# Side-chain changes in a minibinder against a bacterial DUF1810 protein

The target is a bacterial DUF1810 domain-containing protein.

Target sequence: MTDTFNLDRFLTAQERDYAAALSELGTGFKASHWIWYIFPQHVDLGRSATARLYGIASLQEAAAYFHHPVLGARLIEATEAALASGVTDPTALFGSPDDLKVRSCLTLFLEVEPGEETLARALTTFYGGRRDEKTLDLLYPDRVAEGDGDDDGPSAQLTEKARHSDQKAGNPSHEANGSEATLKS

Starting binder sequence: SDEVLMLSLAVEFKIHRAKEIEEVLKRRARRRGSSSRETRRLLRRAAAVVRQLRRALRAYRRSPSSRRKAEIEALLAELRELLLALLQQ

A model of the two together, with the target as the first chain:
């Protein structure tokens, strides 16, 4: 299998850290710096070199990641460990701003597999079921450009899901958002 | 470089997590009227390691080297263990 997306970068990064990450998630307290390659997000959400290195640039790359026999399994296992910790406050569990990255990650991969039970339960438990709109805007730039998604109601959210199944032509993202927290605390 | 930035982010993240645990434990101590000797000992050691991390990171950013990177990584590992011990308090 050709590694068209260079998914090997995730395997290499996880080689040292995955076991420790899983342990920390199970205790309910992320203590180390592994968010970028354990819960990857869309590349255009981050501005740092690290966020871009481990950013996922497209739904096609996200699908390849999710269906990768190791990486996909690890995403589910890590999410299950977080859920099993009993900590439901994502800021307490993941820290700031990594809690926002996990929401973005869950949103991204639920667009690949909307019926995935573990990711959906995590989105509900940690974020009240609210998806990351910035991720959706990046995946589906037509929803931003057309202006018909300004309604905040639940029906607008359902409409967005229905439109995703209509197979819009892939437009590049219109934005590089500077909301990546290169945090200085 | 990417390596310097990544290590800087790791240090700042762990310092922030240490501050969060300290605040939780301070609130708990106010409710109880005191804190244990072990909790205070661990907090003092964590504060010392945080100071060492800031110093080591500043030196590494000025002149990166494998040795200075290894020093930071050892301090990060020590702080991780202290934070996990503090969680048990």
């Amino acid at each position: 299998m050709t590694d068209t997306f260079n998914l090997d970068r995730f395997l290499t990064a996880q080689e040292r850290d995955y076991a420790a990450a899983l342990s920390e998630l199970g205790t309910g307290f992320k203590a180390s710096h592994w968010i970028w390659y354990i819960f990857p997000q869309h590349v255009d959400l981050g501005r740092s070199a690290t966020a871009r290195l481990y950013g996922i640039a497209s739904l096609q790359e996200a699908a390849a990641y999710f269906h990768h026999p190791v990486l996909g399994a690890r995403l589910i296992e890590a999410t299950e460990a977080a859920l099993a910790s009993g900590v439901t406050d994502p800021t307490a569990l993941f820290g700031s701003p990594d809690d926002l990255k996990v929401r973005s990650c869950l949103t991204l991969f639920l667009e690949v597999e909307p019926g995935e039970e573990t990711l959906a339960r995590a989105l509900t438990t940690f974020y009240g079921g609210r998806r990351d709109e910035k991720t959706l805007d990046l995946l589906y730039p037509d929803r931003v450009a057309e202006g018909d998604g300004d309604d905040d109601g639940p029906s607008a959210q359902l409409t967005e899901k229905a439109r995703h199944s209509d197979q819009k032509a892939g437009n590049p993202s219109h934005e590089a958002n500077g909301s990546e927290a290169t945090l200085k605390s | 470089s990417d390596e310097v930035l990544m290590l800087s982010l790791a240090v700042e993240f762990k310092i922030h997590r240490a501050k969060e645990i300290e605040e939780v434990l301070k609130r708990r101590a106010r409710r109880r009227g005191s804190s244990s000797r072990e909790t205070r000992r661990l907090l003092r050691r964590a504060a010392a390691v945080v100071r060492q991390l800031r110093r080591a990171l500043r030196a590494y950013r000025r002149s990166p080297s494998s040795r200075r990177k290894a020093e930071i990584e050892a301090l990060l590992a020590e702080l991780r263990e202290l934070l996990l011990a503090l969680l048990q308090q």

All structures and outcomes here are computed predictions, and none has been measured in an experiment.

## 1. R17H+L87F

Is the predicted effect of R17H+L87F on affinity positive, negative, or null?

Strongly negative, so the starting design remains the template, the best design so far and the basis for the next mutant. In the template, R17 on binder helix 1 lies against target F29 and G95 and hydrogen-bonds to the target backbone at K30, A92 and L93. Binder L87, on helix 3, also rests on F29. The mutant cannot be placed reliably on the target. Histidine is probably too short to bridge these loops, but either change could be responsible.

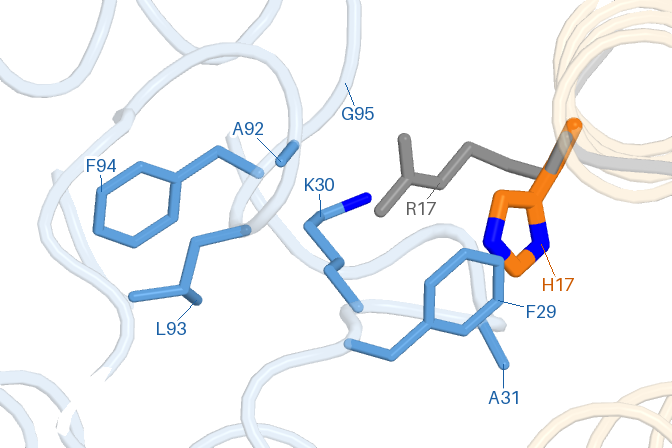
R17H is overlaid on the template's pose, with the old side chain gray, the new one orange and target residues, including F29, K30, A92 and L93, blue. Throughout, dashed lines are the polar contacts of just the one model drawn; a bond that most other predictions lack is treated as absent in the text.

## 2. E12Y

Assume E12Y is introduced. Is binding to the target predicted to drop?

Yes, it is predicted to drop, and the template stays. Binder E12, on helix 1, only grazes target S185, and the mutant has no dependable bound model. So faint a contact does not explain the loss.

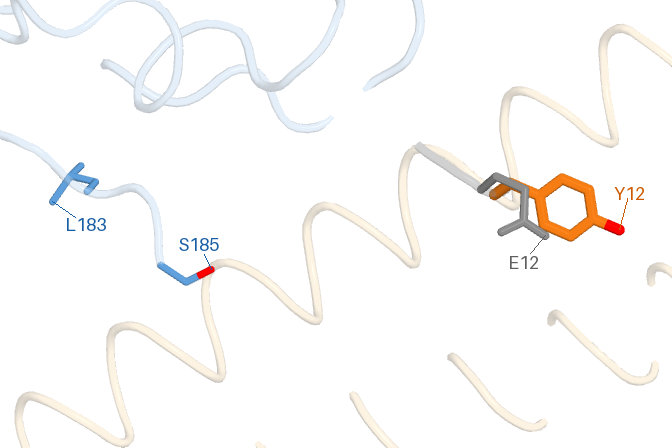
E12Y is shown with target L183 and S185.

## 3. L5E

Say we engineer L5E into the binder. Gain, loss, or no real change in predicted binding?

A gain, and this mutant becomes the template. Binder L5, early in helix 1, has no consistent partner, whereas E5 just reaches target S48 and A49. Glutamate may suit this partly exposed edge better than a hydrophobic leucine does.

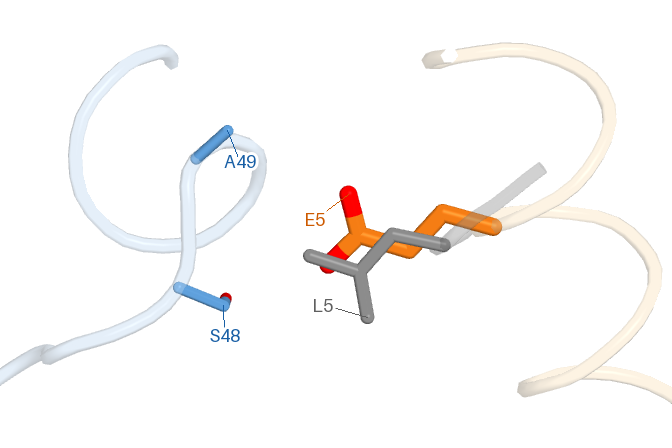
L5E is shown with target S48 and A49.

## 4. R80D

How is R80D expected to change binding?

It erodes binding severely and is set aside. Binder R80, on helix 3, forms a salt bridge with target E24, hydrogen-bonds to the backbone of target A20 and leans on both residues. With aspartate, no convincing complex emerges. The likely reason is that a short, negative side chain forfeits these bonds and may repel E24.

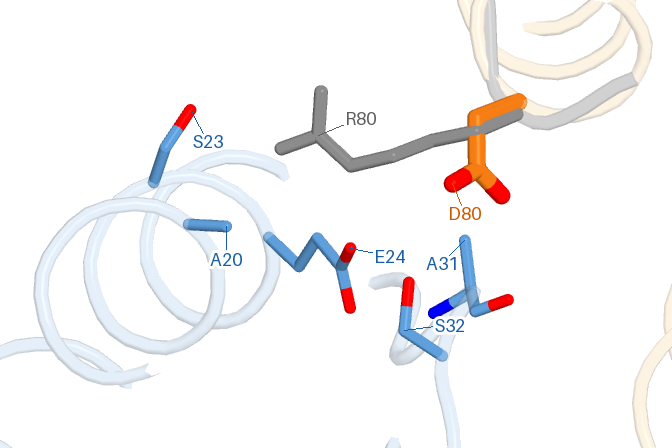
R80D is overlaid on the template's pose near target A20, E24, A31 and S32.

## 5. E5H+R17E

Is the modelled effect of E5H+R17E on affinity positive, negative, or null?

Strongly negative, and neither change is kept. In the template, binder E5 only brushes target S48 and A49, while R17 bonds to the target backbone at K30, A92 and L93. The mutant's placement is uncertain. Glutamate cannot donate hydrogen bonds to backbone carbonyls as arginine does, which makes R17E the likelier cause, though this pair does not isolate it.

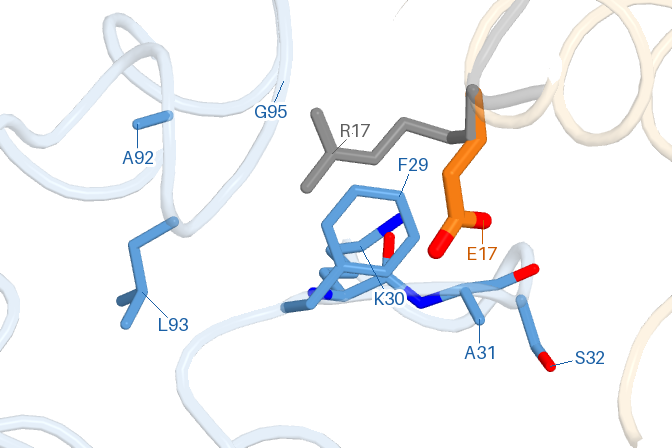
R17E is overlaid on the template's pose near target F29, K30, A92, L93 and G95.

## 6. L9E+F13W

Assume L9E+F13W is introduced. Is binding predicted to drop?

No, it is predicted to rise, and both helix 1 changes join E5 in the template. Binder L9 rests on target W36, whereas E9 hydrogen-bonds to target S48 and T50. W13 keeps the phenylalanine's contacts with target K30, S32 and H33, adds A31, and hydrogen-bonds to target D98, as its ring NH allows.

The binder also shifts. Its M6 meets target L53, its E20 bonds to the backbone of target S96, and its E22 meets target L183. Hydrogen bonds from binder K14 to target S32 and from binder R80 to target A20 disappear. The new polar contacts may drive the gain, but neither change can be credited alone.

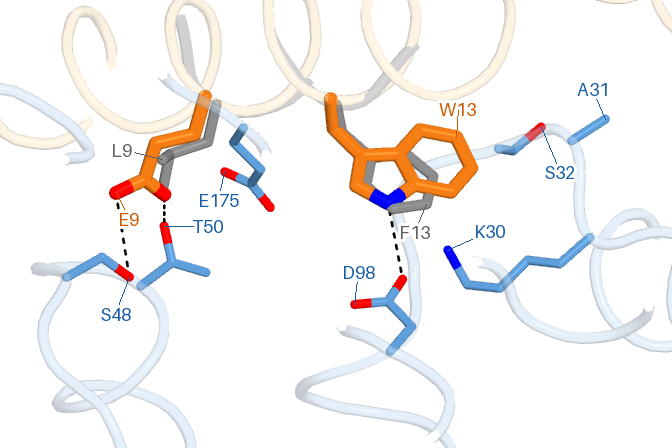
L9E+F13W is shown with the old binder overlaid on the new pose, near target K30, S32, S48, T50 and D98.

## 7. E22I

Say we build E22I into the binder. Gain, loss, or no real change in computed binding?

A large loss, so E22 stays. This helix 1 glutamate lies against L183, near the target's C terminus, and the mutant yields no trustworthy complex. That contact alone hardly explains so large an effect. Losing a charged, helix-friendly residue might instead unsettle the binder itself.

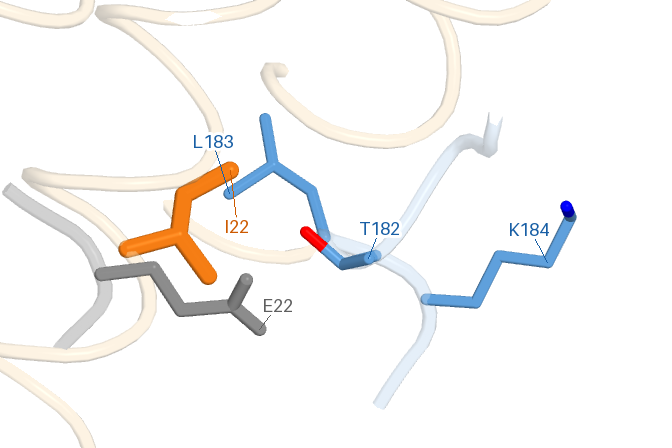
E22I is overlaid on the template's pose beside target T182, L183 and K184.

## 8. E12K

Briefly, what is E12K predicted to do to binding?

It leaves binding about as is, and the template keeps E12. The glutamate skims target G178, while lysine finds no lasting partner. Charge seems to matter little here, so the earlier trouble with tyrosine may reflect its bulky ring.

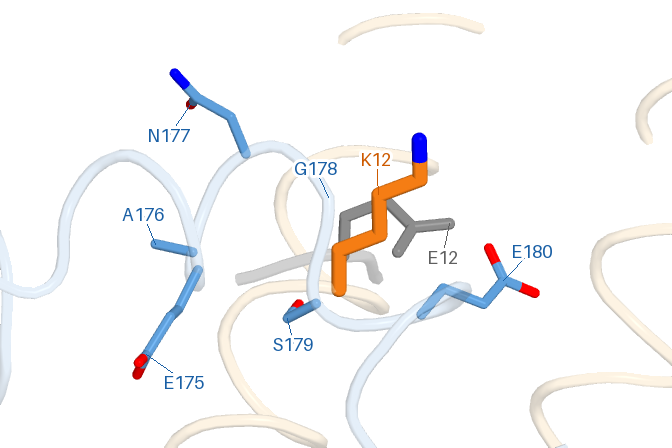
E12K is shown with the target stretch from E175 to E180.

## 9. E9M+L43V

Is the predicted effect of E9M+L43V on affinity positive, negative, or null?

Strongly negative, and the template is unchanged. Binder E9 hydrogen-bonds to target S48 and T50, and L43, on binder helix 2, has only a glancing contact with target L183. The mutant has no well-defined bound position. Methionine is a poor substitute for a carboxylate in such bonds, and valine may weaken helix 2, but the two effects cannot be separated.

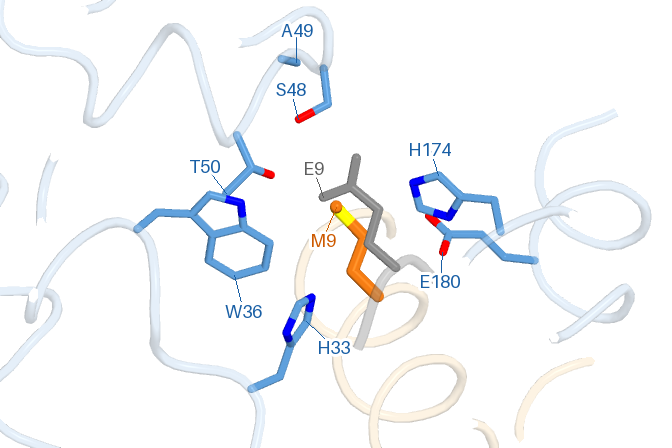
E9M is shown with target H33, W36, S48 and T50.

## 10. H16R

Suppose H16R is introduced. Is binding predicted to drop?

No, it is predicted to stay about level, and H16 is retained. This helix 1 histidine brushes target S96, E175 and G178, and arginine similarly brushes S96 and P97. The binder shifts, and its E22 and A47 leave target L183 at no evident cost, which suggests those contacts are dispensable.

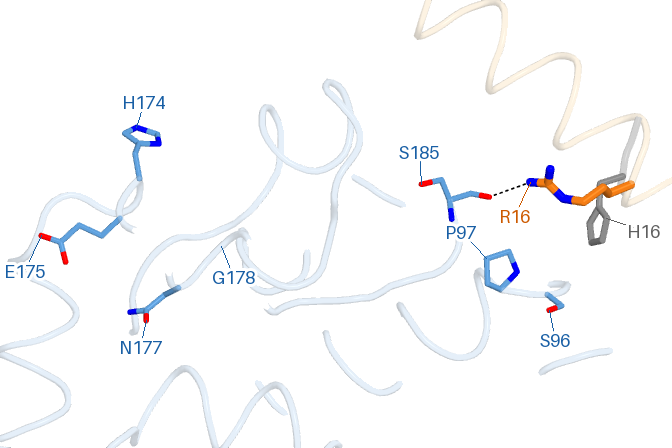
H16R is shown with target S96, P97, E175 and G178.

## 11. K14S

Say we put K14S into the binder. Gain, loss, or no real change in predicted binding?

A large gain, and S14 enters the template. Binder K14, on helix 1, hydrogen-bonds to the backbone of target A31, yet serine makes no persistent contact. As the binder moves, its R80 trades a hydrogen bond to target S32 for packing against it, and its E22 and A47 part from target L183. These contacts do not readily explain the gain. Perhaps a small side chain relieves crowding beside the target loop, or avoids partly burying a charge.

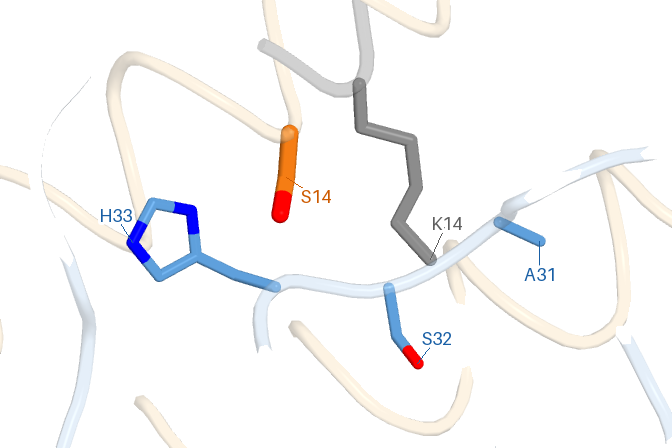
K14S is shown with target A31, S32 and H33.

## 12. W13V

How does W13V change modelled binding?

It leaves binding much as it is, and W13 stays in the template. The tryptophan covers target K30 through H33 and bonds to target D98. Valine instead touches target H33 and W36, and a shift brings binder E9 against W36. That rearrangement may offset the loss of the ring and its hydrogen bond.

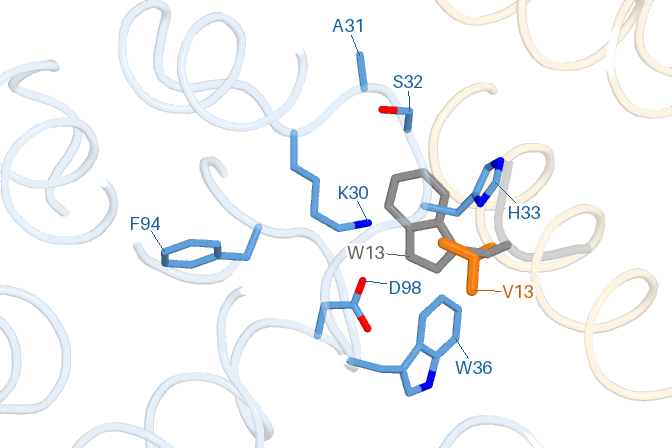
W13V is shown with target K30 through H33, W36 and D98.

## 13. I21L

Is the expected effect of I21L on affinity positive, negative, or null?

Positive, and this mutant is the new template. Both side chains sit against target F29 from helix 1, but with leucine the binder settles differently. Its E9 now lies against target H33 and W36 and hydrogen-bonds to W36. Leucine branches farther from the backbone than isoleucine, which may improve the fit at F29 and so reseat the helix.

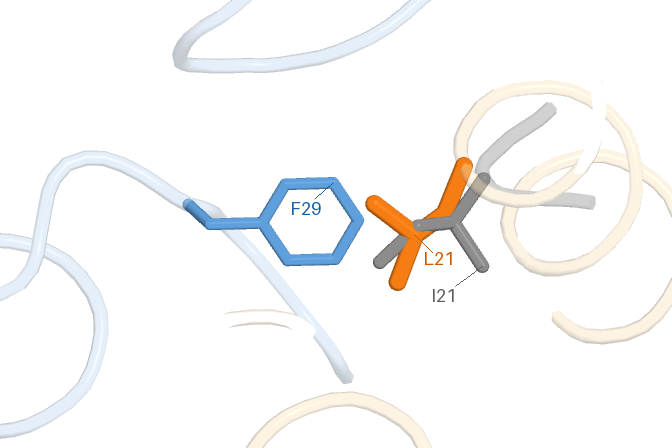
I21L is shown with target F29.

## 14. M6Y+E20Q

Assume M6Y+E20Q is introduced. Is binding predicted to drop?

Yes, it is predicted to drop sharply, and both helix 1 changes are discarded. Binder M6 fits against target A49, T50 and L53, whereas tyrosine contacts W36 and T50. Binder E20 rests on target G95 and bonds to the S96 backbone, whereas glutamine scarcely reaches either. The binder shifts, and its E9 loses contact with target H33 and hydrogen bonds to W36 and T50. The rigid ring, the lost charge or both may be to blame.

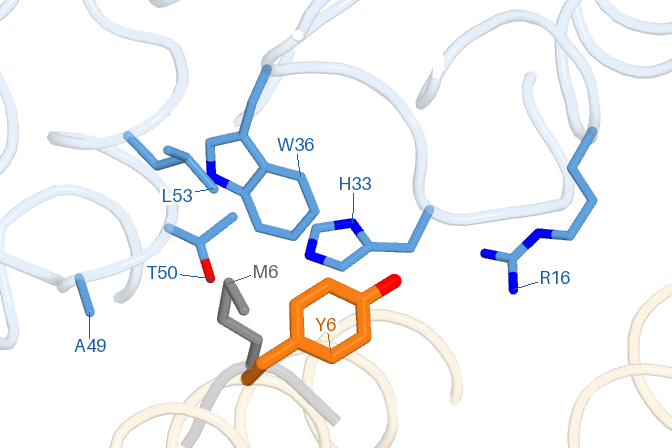
M6Y is shown with target W36, A49, T50 and L53.

## 15. R17E

Say we engineer R17E alone into the binder. Gain, loss, or no real change in predicted binding?

A large loss, so R17 stays. The arginine still lies against target F29 and G95 and bonds to the K30, A92 and L93 backbone, and the mutant cannot be positioned with any certainty. This change is thus harmful without E5H, probably because a carboxylate is a poor partner for carbonyl oxygens.

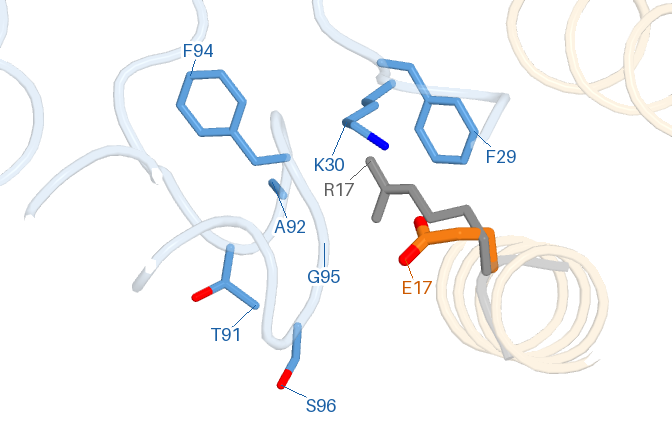
R17E is overlaid on the template's pose near target F29, K30, A92 and G95.

## 16. R17I

Briefly, how is R17I expected to change binding?

It erodes binding badly and is not carried forward. No reliable complex is modelled. Isoleucine could in principle pack against target F29, but it has neither arginine's reach nor its hydrogen-bond donors, so hydrophobic contact alone appears insufficient.

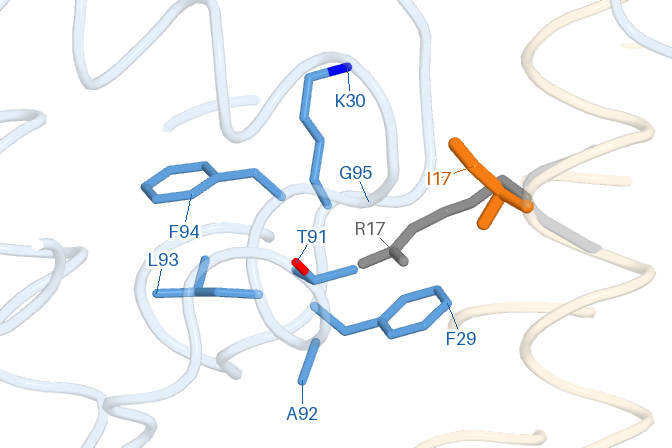
R17I is overlaid on the template's pose near target F29, K30, A92 and L93.

## 17. E20L

Is the computed effect of E20L on affinity positive, negative, or null?

Strongly negative, and the template keeps E20. The glutamate touches target G95 and bonds to the S96 backbone, while leucine holds no stable contact. Binder L83 gains target A31, but binder R17 leaves G95, and binder E9 loses its contact with target H33 and its bond to W36. E20 probably helps hold helix 1 in place, a role consistent with the result for M6Y+E20Q.

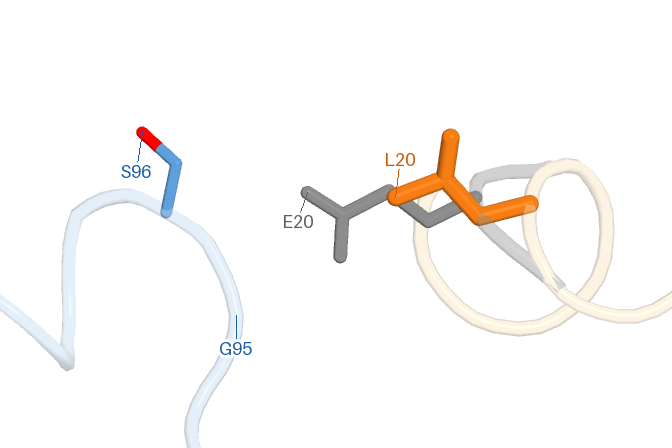
E20L is shown with target G95 and S96.

## 18. R17S+R80N

Suppose R17S+R80N is introduced. Is binding predicted to drop?

Yes, it is predicted to drop steeply, and the template stands. Binder R17 bridges the target loops around K30 and L93, while R80 pairs with target E24 and lies against A31 and S32. The mutant finds no credible bound arrangement. Short, neutral side chains probably cannot do either job, though each change's share is unknown.

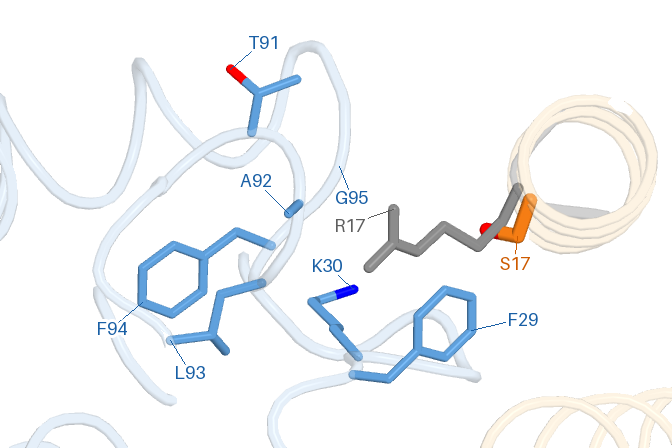
R17S is overlaid on the template's pose near target F29, K30, A92, L93 and G95.

## What the predictions favor

The best design in the series carries L5E+L9E+F13W+K14S+I21L and is predicted to bind far better than the start.

Final binder sequence: SDEVEMLSEAVEWSIHRAKELEEVLKRRARRRGSSSRETRRLLRRAAAVVRQLRRALRAYRRSPSSRRKAEIEALLAELRELLLALLQQ

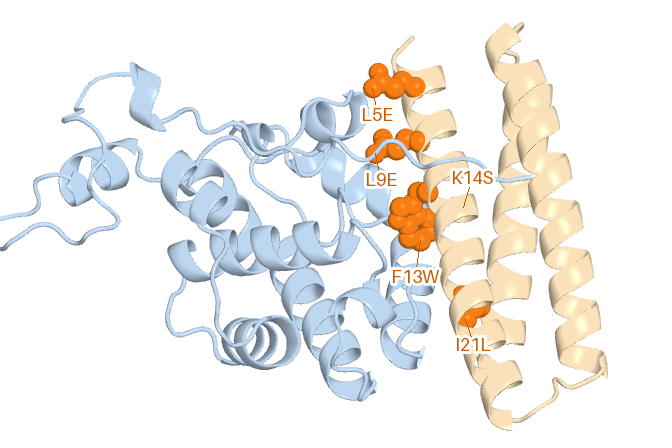
The final complex is shown with the target pale blue, the binder pale orange and side chains that differ from the start as orange spheres.

The predictions favor a binder anchored by long, charged side chains: R17 for the target backbone at K30, A92 and L93, E20 for the backbone of target S96, and R80 for target E24. Glutamate also appears to suit binder position 5, beside target A49, and position 9, where it bonds to target W36 and T50, although position 9 is never changed alone.

Hydrophobic packing surrounds these anchors. Binder L21, L83 and L87 gather on target F29, with leucine preferred to isoleucine at 21, and binder M6 lies against target A49, T50 and L53. Small serine is much preferred to lysine at binder position 14, while position 13 accepts tryptophan or valine, 12 glutamate or lysine, and 16 histidine or arginine.

In the binder, the predictions argue against replacing R17, reversing the charge at 80, or placing leucine at 20, isoleucine at 22 or tyrosine at 12. They also disfavor E9M+L43V and M6Y+E20Q, as pairs whose separate effects remain unknown.